# Side-chain substitutions in a minibinder against NADPH:quinone reductase

The target was NADPH:quinone reductase from Actinomycetes, possibly a single domain of it.

Target sequence: MKAVVQRRYGSAVFGDLDVPVPGQGEVLLEVRAAGVDMGVWHLLTGKPYLLRFLGFGFRGPKSPVPGRDVAGVVKEIGPGVTGFAVGDEVFGTCEGSFAEYAVAPVSRLARKPEGISFTEAAAVPISGGTALQGLRGVQAGQRVLVLGAGGGVGSYGVQIAKALGAHVTGVCSTSKVELVRSLGADEVFDYTVADFTGTYDLILDCGGARPLSRLRGATNERGRIVLVGAETGGSITGGFQKSLGSLLLNPFSSKKFVPLMSTERADVFDELRVLIEAGSVKAAVGKVFPLSEALDAVDHVYSRRSVGKTVVTI

Starting binder: DYREELEKELREIFKNAKEEIKESGIDHSDETVAKFMLLYIKAFNPDINKEAFDILVEILAKIVE

The predicted pose of the binder on its target:
Amino acid sequence: MKAVVQRRYGSAVFGDLDVPVPGQGEVLLEVRAAGVDMGVWHLLTGKPYLLRFLGFGFRGPKSPVPGRDVAGVVKEIGPGVTGFAVGDEVFGTCEGSFAEYAVAPVSRLARKPEGISFTEAAAVPISGGTALQGLRGVQAGQRVLVLGAGGGVGSYGVQIAKALGAHVTGVCSTSKVELVRSLGADEVFDYTVADFTGTYDLILDCGGARPLSRLRGATNERGRIVLVGAETGGSITGGFQKSLGSLLLNPFSSKKFVPLMSTERADVFDELRVLIEAGSVKAAVGKVFPLSEALDAVDHVYSRRSVGKTVVTI
Amino acid sequence: DYREELEKELREIFKNAKEEIKESGIDHSDETVAKFMLLYIKAFNPDINKEAFDILVEILAKIVE
Repeated sequence: MKAVVQRRYGSAVFGDLDVPVPGQGEVLLEVRAAGVDMGVWHLLTGKPYLLRFLGFGFRGPKSPVPGRDVAGVVKEIGPGVTGFAVGDEVFGTCEGSFAEYAVAPVSRLARKPEGISFTEAAAVPISGGTALQGLRGVQAGQRVLVLGAGGGVGSYGVQIAKALGAHVTGVCSTSKVELVRSLGADEVFDYTVADFTGTYDLILDCGGARPLSRLRGATNERGRIVLVGAETGGSITGGFQKSLGSLLLNPFSSKKFVPLMSTERADVFDELRVLIEAGSVKAAVGKVFPLSEALDAVDHVYSRRSVGKTVVTI
Repeated sequence: DYREELEKELREIFKNAKEEIKESGIDHSDETVAKFMLLYIKAFNPDINKEAFDILVEILAKIVE
């Protein structure tokens, strides 16, 4: 099969591999599309080096194929699998979506939403799942700030917060303002023109550029600051220093910092399917690349020039 | 050498985390910051490889000397 092949950090090339075989609780997918996030860039580079110690693989990448977001068709059922059949259209995550075929555990798969393409479905699982989990507990009438609102996570953050009945303020660069408004933001700040103003019940920080003190100052009493890690490409350490700082500050603050620990689960992806089928959330697809250009798709995301979710088609 | 790059990264995280909290009027000892870093790593990676964790402890001990 054609795939992006990585034997060592920094060695990724477009090449050939054997088709993988699904094990216990797994299915083989014929991949139709794969989403691209900053996590893929970190996996390809193995940077920061700390991530190698935190699950990427101490001695090298755990999987020879990068990519986690996947939408595709069930081609083969592994041992012990119930609830899926060959030909089922699914979306979710796996360990190797930058390929023609990928093995996925059924615990990380849901049915593809009706009425959307595979490209649209692949734009959803990680970014949509992160946003959904970051916005848990938002009540109607609350004020929500989304920093990095035109990015992969932030674009779902705007839509999900609006679906929960919040007053939504988005912050983005000039090129993303039209998108963020179209997603339902009640206010939009272009940070290249002026800093955002006001105070909020929840801040979803997808950008990572602002100090914890600034975020705390913009948060209402008993409000929350949700830190979405690793979407910024400019820091050696990503968001680790802010997560650590937040844990050190939380005992002394009525306004709680939440270093987001999102999970890739079938129930989360099924909640997203329901929201999409209800018309409450639309896939924010940005630029689309063929599999042979998947490394260019990752560079596009790293450049921070991407608008919406970057997707690789197979 | 991965140890040199990893130490550089941990020193940067350590420094920047102290700067974030100092701006909010909180000052923790180097030992306290290192303890929280290890707790954070364990909490978010309960299945961390033992050799990998021991290397992190060794480098953090060097940082707080």

All structures and binding outcomes here were predicted by computer, and none was measured.

## p.Ile41Leu and p.Asn45Val

The binder's Ile41, in helix 2, and Asn45, in the following loop, both rested on target Leu54. Computed against the starting design, the first baseline, this candidate was flat for binding and was set aside. Both new residues kept that contact, and Leu41 also reached target Leu50. Extra nonpolar contact here apparently offered little.

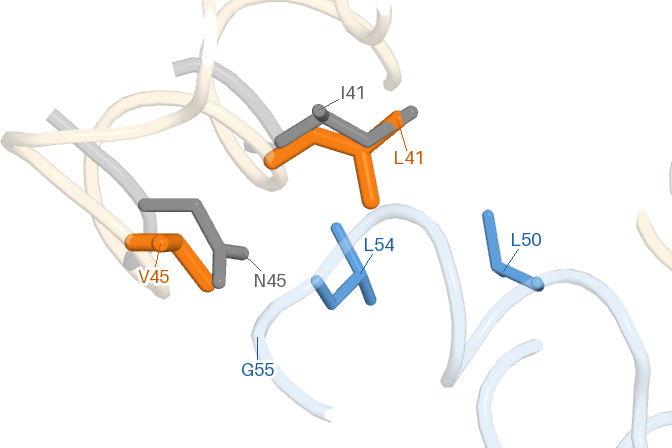
Close-up of p.Ile41Leu and p.Asn45Val near target Leu50, Leu54 and Gly55, with old side chains gray, new ones orange and target residues blue. These views use one predicted model apiece and draw its polar contacts as dashes; the discussion ignores those that don't recur across predictions.

## p.Ile41Val and p.Glu51Met

Binder Ile41 touched target Leu54, while Glu51, in helix 3, lay against target Phe58 and formed a salt bridge with Arg59. Carrying both substitutions, the binder was predicted to bind about as well as the baseline, which stayed. Val41 still reached Leu54, but Met51 only grazed Arg59, suggesting that the salt bridge was dispensable.

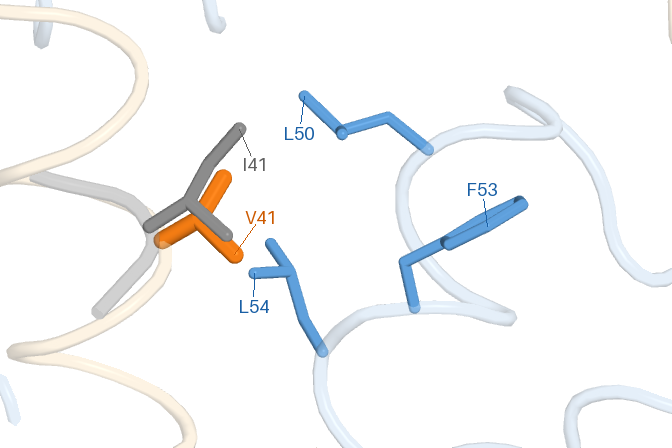
Close-up of p.Ile41Val near target Leu50, Phe53 and Leu54.

## p.Ala17Asn and p.Glu23Asp

In binder helix 1, Ala17 sat against target Leu244 and Glu23 hydrogen-bonded to target Ser213. What these substitutions did to predicted binding was weaken it, and they were dropped. Asn17 touched target Gln241 and Leu244, while the shorter Asp23 had no steady partner. A larger, polar group beside the leucine may have fitted poorly, though the two effects were not separated.

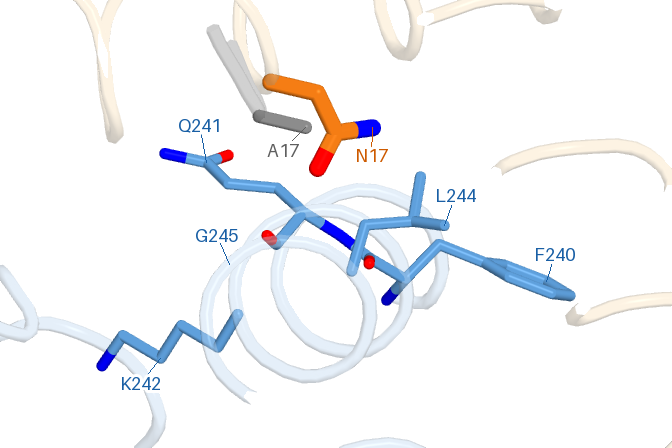
Close-up of p.Ala17Asn near target Phe240, Gln241, Lys242, Leu244 and Gly245.

## p.Glu9Val and p.Ala17His

Binder Glu9, in helix 1, touched target Pro48, Tyr49 and Ile236 and hydrogen-bonded to the backbone of Tyr49 and Leu50. Binder Ala17 faced target Leu244. The predicted effect on binding was strongly unfavorable, and the baseline stood. The complex could not be modelled with confidence, so any explanation is tentative: valine cannot make glutamate's side-chain hydrogen bonds, and histidine may have crowded the space that alanine occupied.

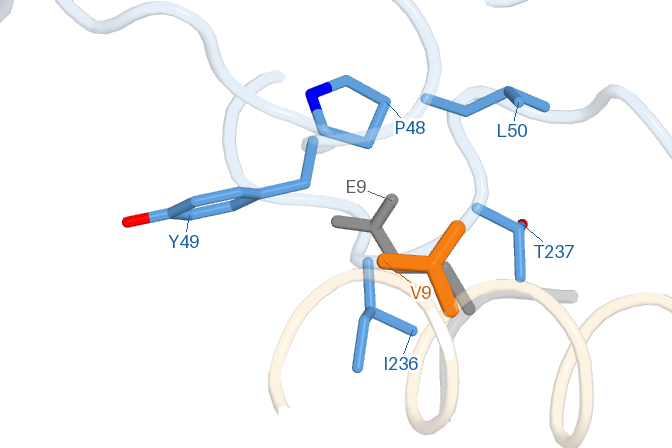
Close-up of p.Glu9Val near target Pro48, Tyr49, Leu50, Ile236 and Thr237.

## p.His28Phe and p.Ala52Val

Binder His28, in the loop after helix 1, lay against target Leu248 and Phe252 and hydrogen-bonded to the Leu248 backbone. Ala52, in helix 3, touched target Phe53 and Phe58. The pair merited a look because it impaired predicted binding; it was not kept. Phe28 preserved the packing but lacked the hydrogen bond, and Val52 touched only Phe53. Either loss could have contributed.

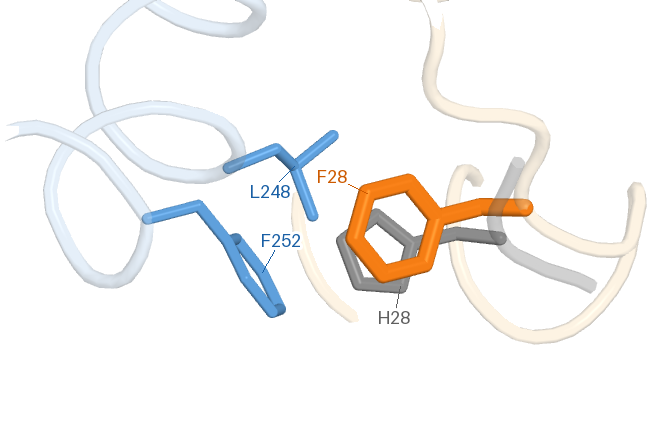
Close-up of p.His28Phe near target Leu248 and Phe252.

## p.Glu9Pro and p.Glu51Tyr

Binder Glu9 held the backbone of target Tyr49 and Leu50, and Glu51 contacted target Phe58 and Arg59. Computed against the baseline, the candidate was negative for binding and was discarded. Pro9 merely brushed target Thr237, while Tyr51 kept Phe58 without the salt bridge. Since losing that bridge had been tolerated earlier, position 9 was the likelier cause: proline removed the hydrogen bonds and may have distorted the helix.

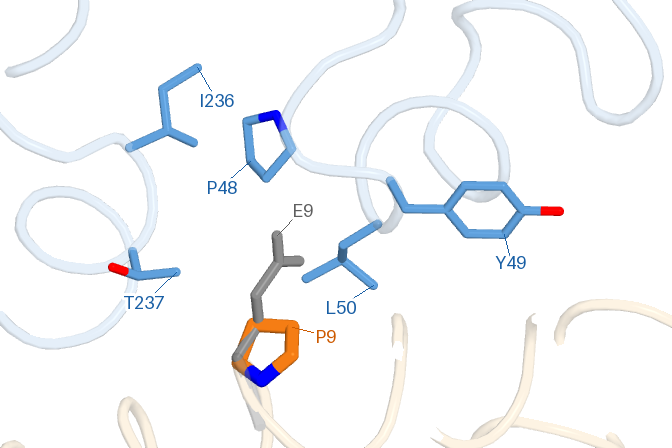
Close-up of p.Glu9Pro near target Pro48, Tyr49, Leu50, Ile236 and Thr237.

## p.Glu5Arg and p.Glu23Ala

In binder helix 1, Glu5 leaned on target Tyr49 and Glu23 bonded to target Ser213. Carrying these substitutions, the binder formed a predicted interaction that roughly matched the baseline's, so neither was adopted. Arg5 added a hydrogen bond to Tyr49, and Ala23 nearly lost touch with Ser213. Unless these changes cancelled, the Ser213 bond mattered little, pointing to Asn17 as the earlier liability.

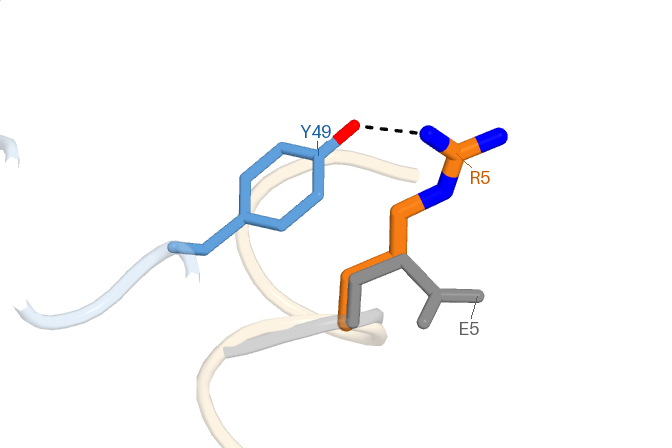
Close-up of p.Glu5Arg near target Tyr49.

## p.Tyr2Leu and p.Phe36Val

Binder Tyr2, at the start of helix 1, met target Tyr49, Phe53 and Phe58. Phe36, in helix 2, lay on target Leu247 and Leu248. What the pair did to predicted binding was strengthen it, and this candidate became the baseline. Leu2 kept all three aromatic partners, and Val36 added target Leu244. Smaller aliphatic groups may have nested more easily against these hydrophobic surfaces, although neither substitution was tested alone.

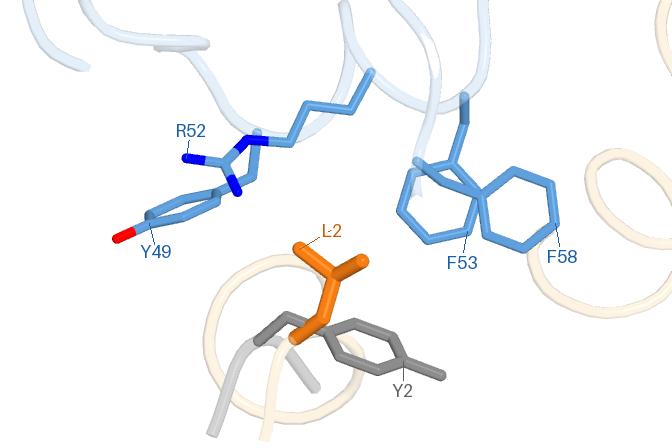
Close-up of p.Tyr2Leu near target Tyr49, Arg52, Phe53 and Phe58.

## p.Ser24Ala and p.Leu56Ile

Binder Ser24, at the end of helix 1, touched target Leu249, and Leu56, in helix 3, now touched target Leu50. The predicted effect on binding was favorable, and both substitutions entered the baseline. Ala24 contacted target Ser213 and Leu249, and its backbone hydrogen-bonded to Arg216. Ile56 made only glancing contacts. Alanine favors helices and suits a leucine neighbor, which may have helped seat this end of the binder.

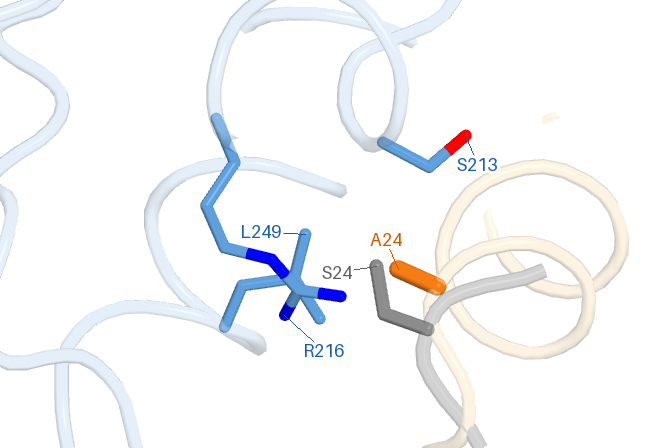
Close-up of p.Ser24Ala near target Ser213, Arg216 and Leu249.

## p.Glu12Tyr and p.Ala52Arg

Binder Glu12, in helix 1, lay against target Ile236 and Thr237, and Ala52 against target Phe53 and Phe58. The pair was of interest because it left predicted binding essentially unmoved; the baseline was retained. Tyr12 kept only Thr237, while Arg52 kept both phenylalanines. Position 52 thus accepted a long, flexible side chain, so size alone was unlikely to explain the earlier result with valine.

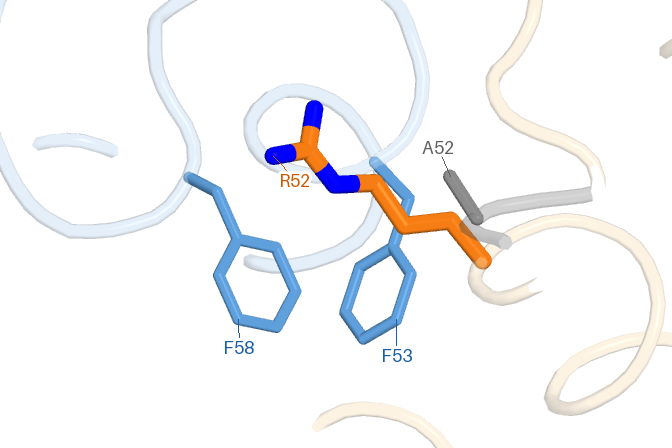
Close-up of p.Ala52Arg near target Phe53 and Phe58.

## p.Glu12Asp and p.Glu20Ser

Binder Glu12 touched target Ile236 and Thr237. Glu20, further along helix 1, rested on target Leu212, hydrogen-bonded to its backbone and formed a salt bridge with Lys242. Computed against the baseline, the candidate was negative for binding and was left behind. Asp12 scarcely reached Thr237, and Ser20 scarcely reached Leu212. Both were probably too short, with Glu20's two polar links the more conspicuous loss.

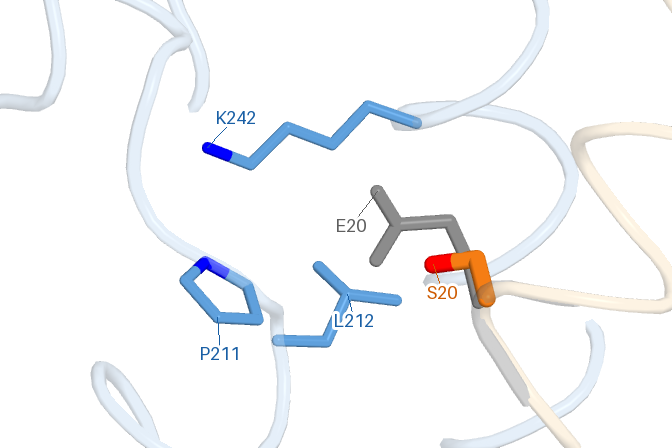
Close-up of p.Glu20Ser near target Pro211, Leu212 and Lys242.

## p.Glu9Arg and p.Tyr40Leu

Binder Glu9 still bonded to the backbone of target Tyr49 and Leu50. Tyr40, in helix 2, contacted target Phe240, Ser243 and Leu247 and hydrogen-bonded to Ser243. Carrying both substitutions, the binder formed a predicted interaction far weaker than the baseline's, and they were rejected. Arg9 touched target Leu50 and Thr237, and Leu40 added target Leu244, but neither kept the original hydrogen bonds. Like valine and proline, arginine lacks a carboxylate to accept bonds from backbone amides, a plausible common cause, though the tyrosine's loss may also have counted.

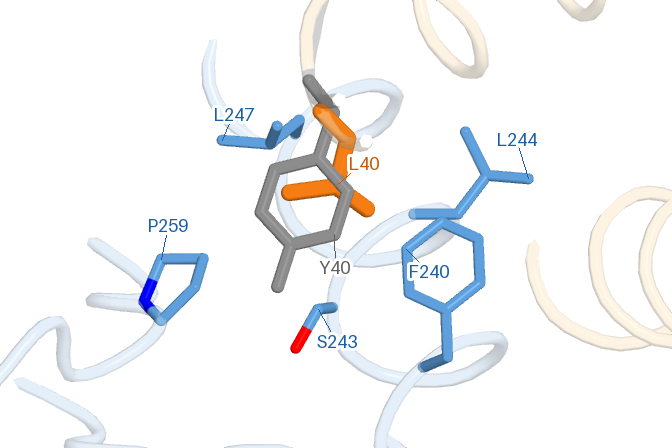
Close-up of p.Tyr40Leu near target Phe240, Ser243, Leu244, Leu247 and Pro259.

## p.Ile21Val and p.Ile55Thr

Binder Ile21, in helix 1, fitted against target Gly245, Leu248 and Leu249, and Ile55, in helix 3, against target Phe53. What these substitutions did to predicted binding was strengthen it, giving a new baseline. Both smaller residues kept the same partners, so their own contacts did not explain the gain. Elsewhere, binder Glu12 and Asn16 gained hydrogen bonds to target Thr237 and Gln241, respectively, perhaps because helix 1 settled differently.

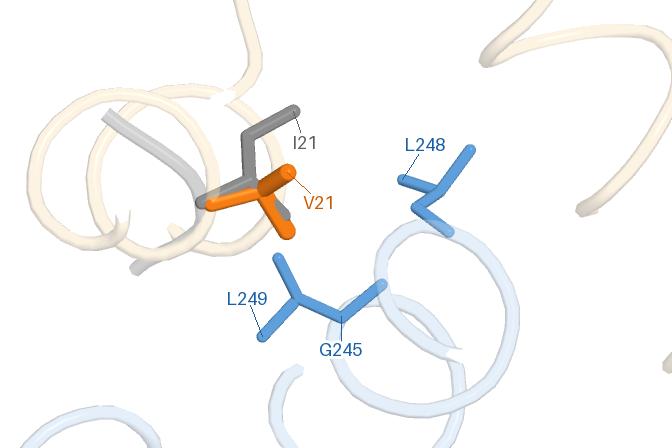
Close-up of p.Ile21Val near target Gly245, Leu248 and Leu249.

## p.Lys22Leu and p.Ile26Val

Binder Lys22, in helix 1, had no steady target contact, while Ile26, in the following loop, touched target Leu249 and Phe252. The predicted effect on binding was essentially null, and the baseline was unchanged. Leu22 likewise found no partner, and Val26 kept both contacts, suggesting that isoleucine's extra carbon was unnecessary.

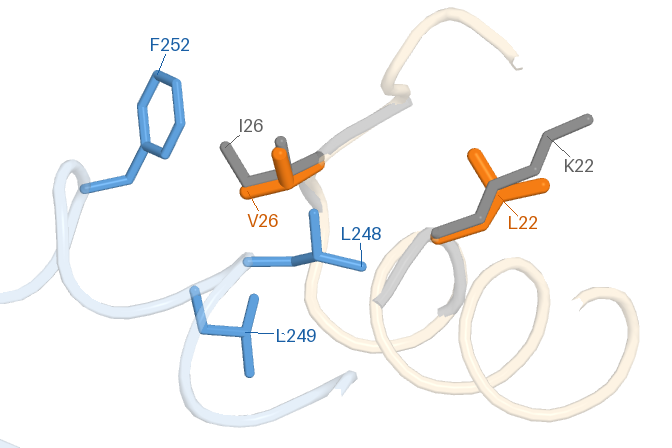
Close-up of p.Ile26Val and p.Lys22Leu with target Leu248, Leu249 and Phe252.

## p.Ile26Phe and p.Val36Phe

Binder Ile26 lay on target Leu249 and Phe252, and Val36 on target Leu244 and Leu248. The pair deserved attention because it impaired predicted binding; it was not carried forward. Phe26 kept the same partners, the restored Phe36 traded Leu244 for Leu247, and binder Ala24 lost its bond to target Arg216. The added bulk may have pushed the helices apart, consistent with the earlier gain when position 36 shrank.

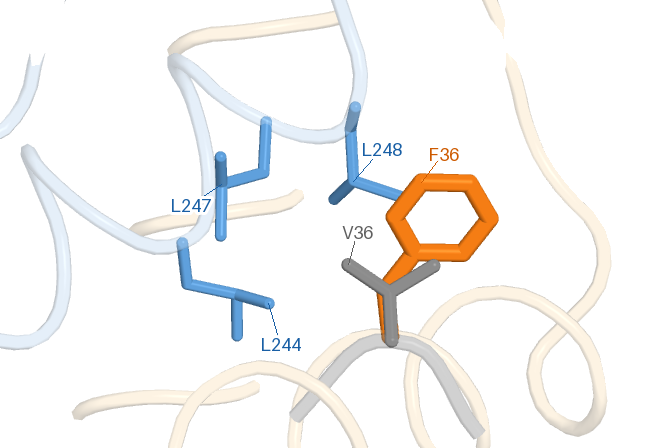
Close-up of p.Val36Phe near target Leu244, Leu247 and Leu248.

## p.Ile13Arg and p.Val36Ile

Binder Ile13, midway along helix 1, packed against target Thr237, Phe240 and Gln241, while Val36 touched target Leu244 and Leu248. Computed against the baseline, this candidate was strongly negative for binding and was dropped. Arg13 contacted target Leu50 and Phe240 and bonded to the Ile236 backbone, while Ile36 added target Leu247. Binder Glu12 and Asn16 lost their hydrogen bonds to the target. Placing a long, charged group among hydrophobic residues was probably costlier than the modest enlargement at position 36.

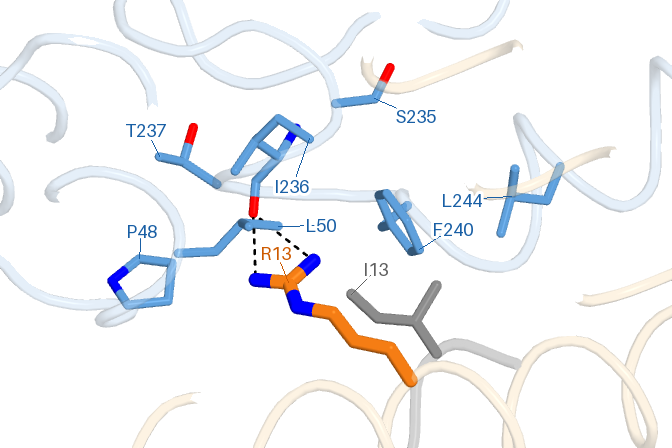
Close-up of p.Ile13Arg near target Pro48, Leu50, Ser235, Ile236, Thr237, Phe240 and Leu244.

## The final design

The best design carried p.Tyr2Leu, p.Ile21Val, p.Ser24Ala, p.Phe36Val, p.Ile55Thr and p.Leu56Ile. Its interface was modelled with confidence, and it was predicted to bind far better than the starting design.

Final binder: DLREELEKELREIFKNAKEEVKEAGIDHSDETVAKVMLLYIKAFNPDINKEAFDTIVEILAKIVE

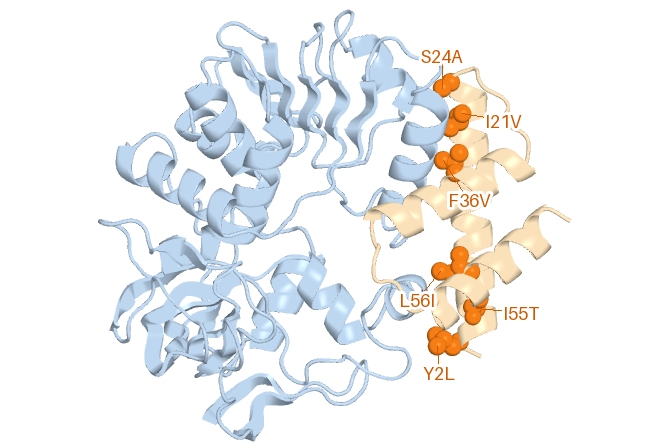
The whole final complex, with the target pale blue, the binder pale orange and side chains that differ from the start as orange spheres.

## What the target wants from a binder

Because substitutions came in pairs, preferences at single positions remain inferences. The predictions favored compact nonpolar side chains against two hydrophobic target surfaces. Binder Ile13, Ala17, Val21, Ala24, Val36 and Ile26 (or valine) covered the stretch from target Phe240 to Phe252. Binder Leu2, Leu6 and Leu10 covered the patch around target Tyr49, Leu50, Phe53 and Phe58, with Thr55 also touching Phe53.

They also favored keeping specific polar anchors. The best supported was binder Glu9, bonded to the backbone of target Tyr49 and Leu50, since every candidate replacing it fared worse. Less certain were binder Glu20 with target Leu212 and Lys242, binder His28 with the target Leu248 backbone, and binder Tyr40 with target Ser243. Binder positions 5, 22, 23, 41, 45 and 51 appeared more tolerant.

The predictions argued against removing those anchors, placing a charge at binder position 13, putting larger polar residues at 17, or adding aromatic bulk at 26 and 36.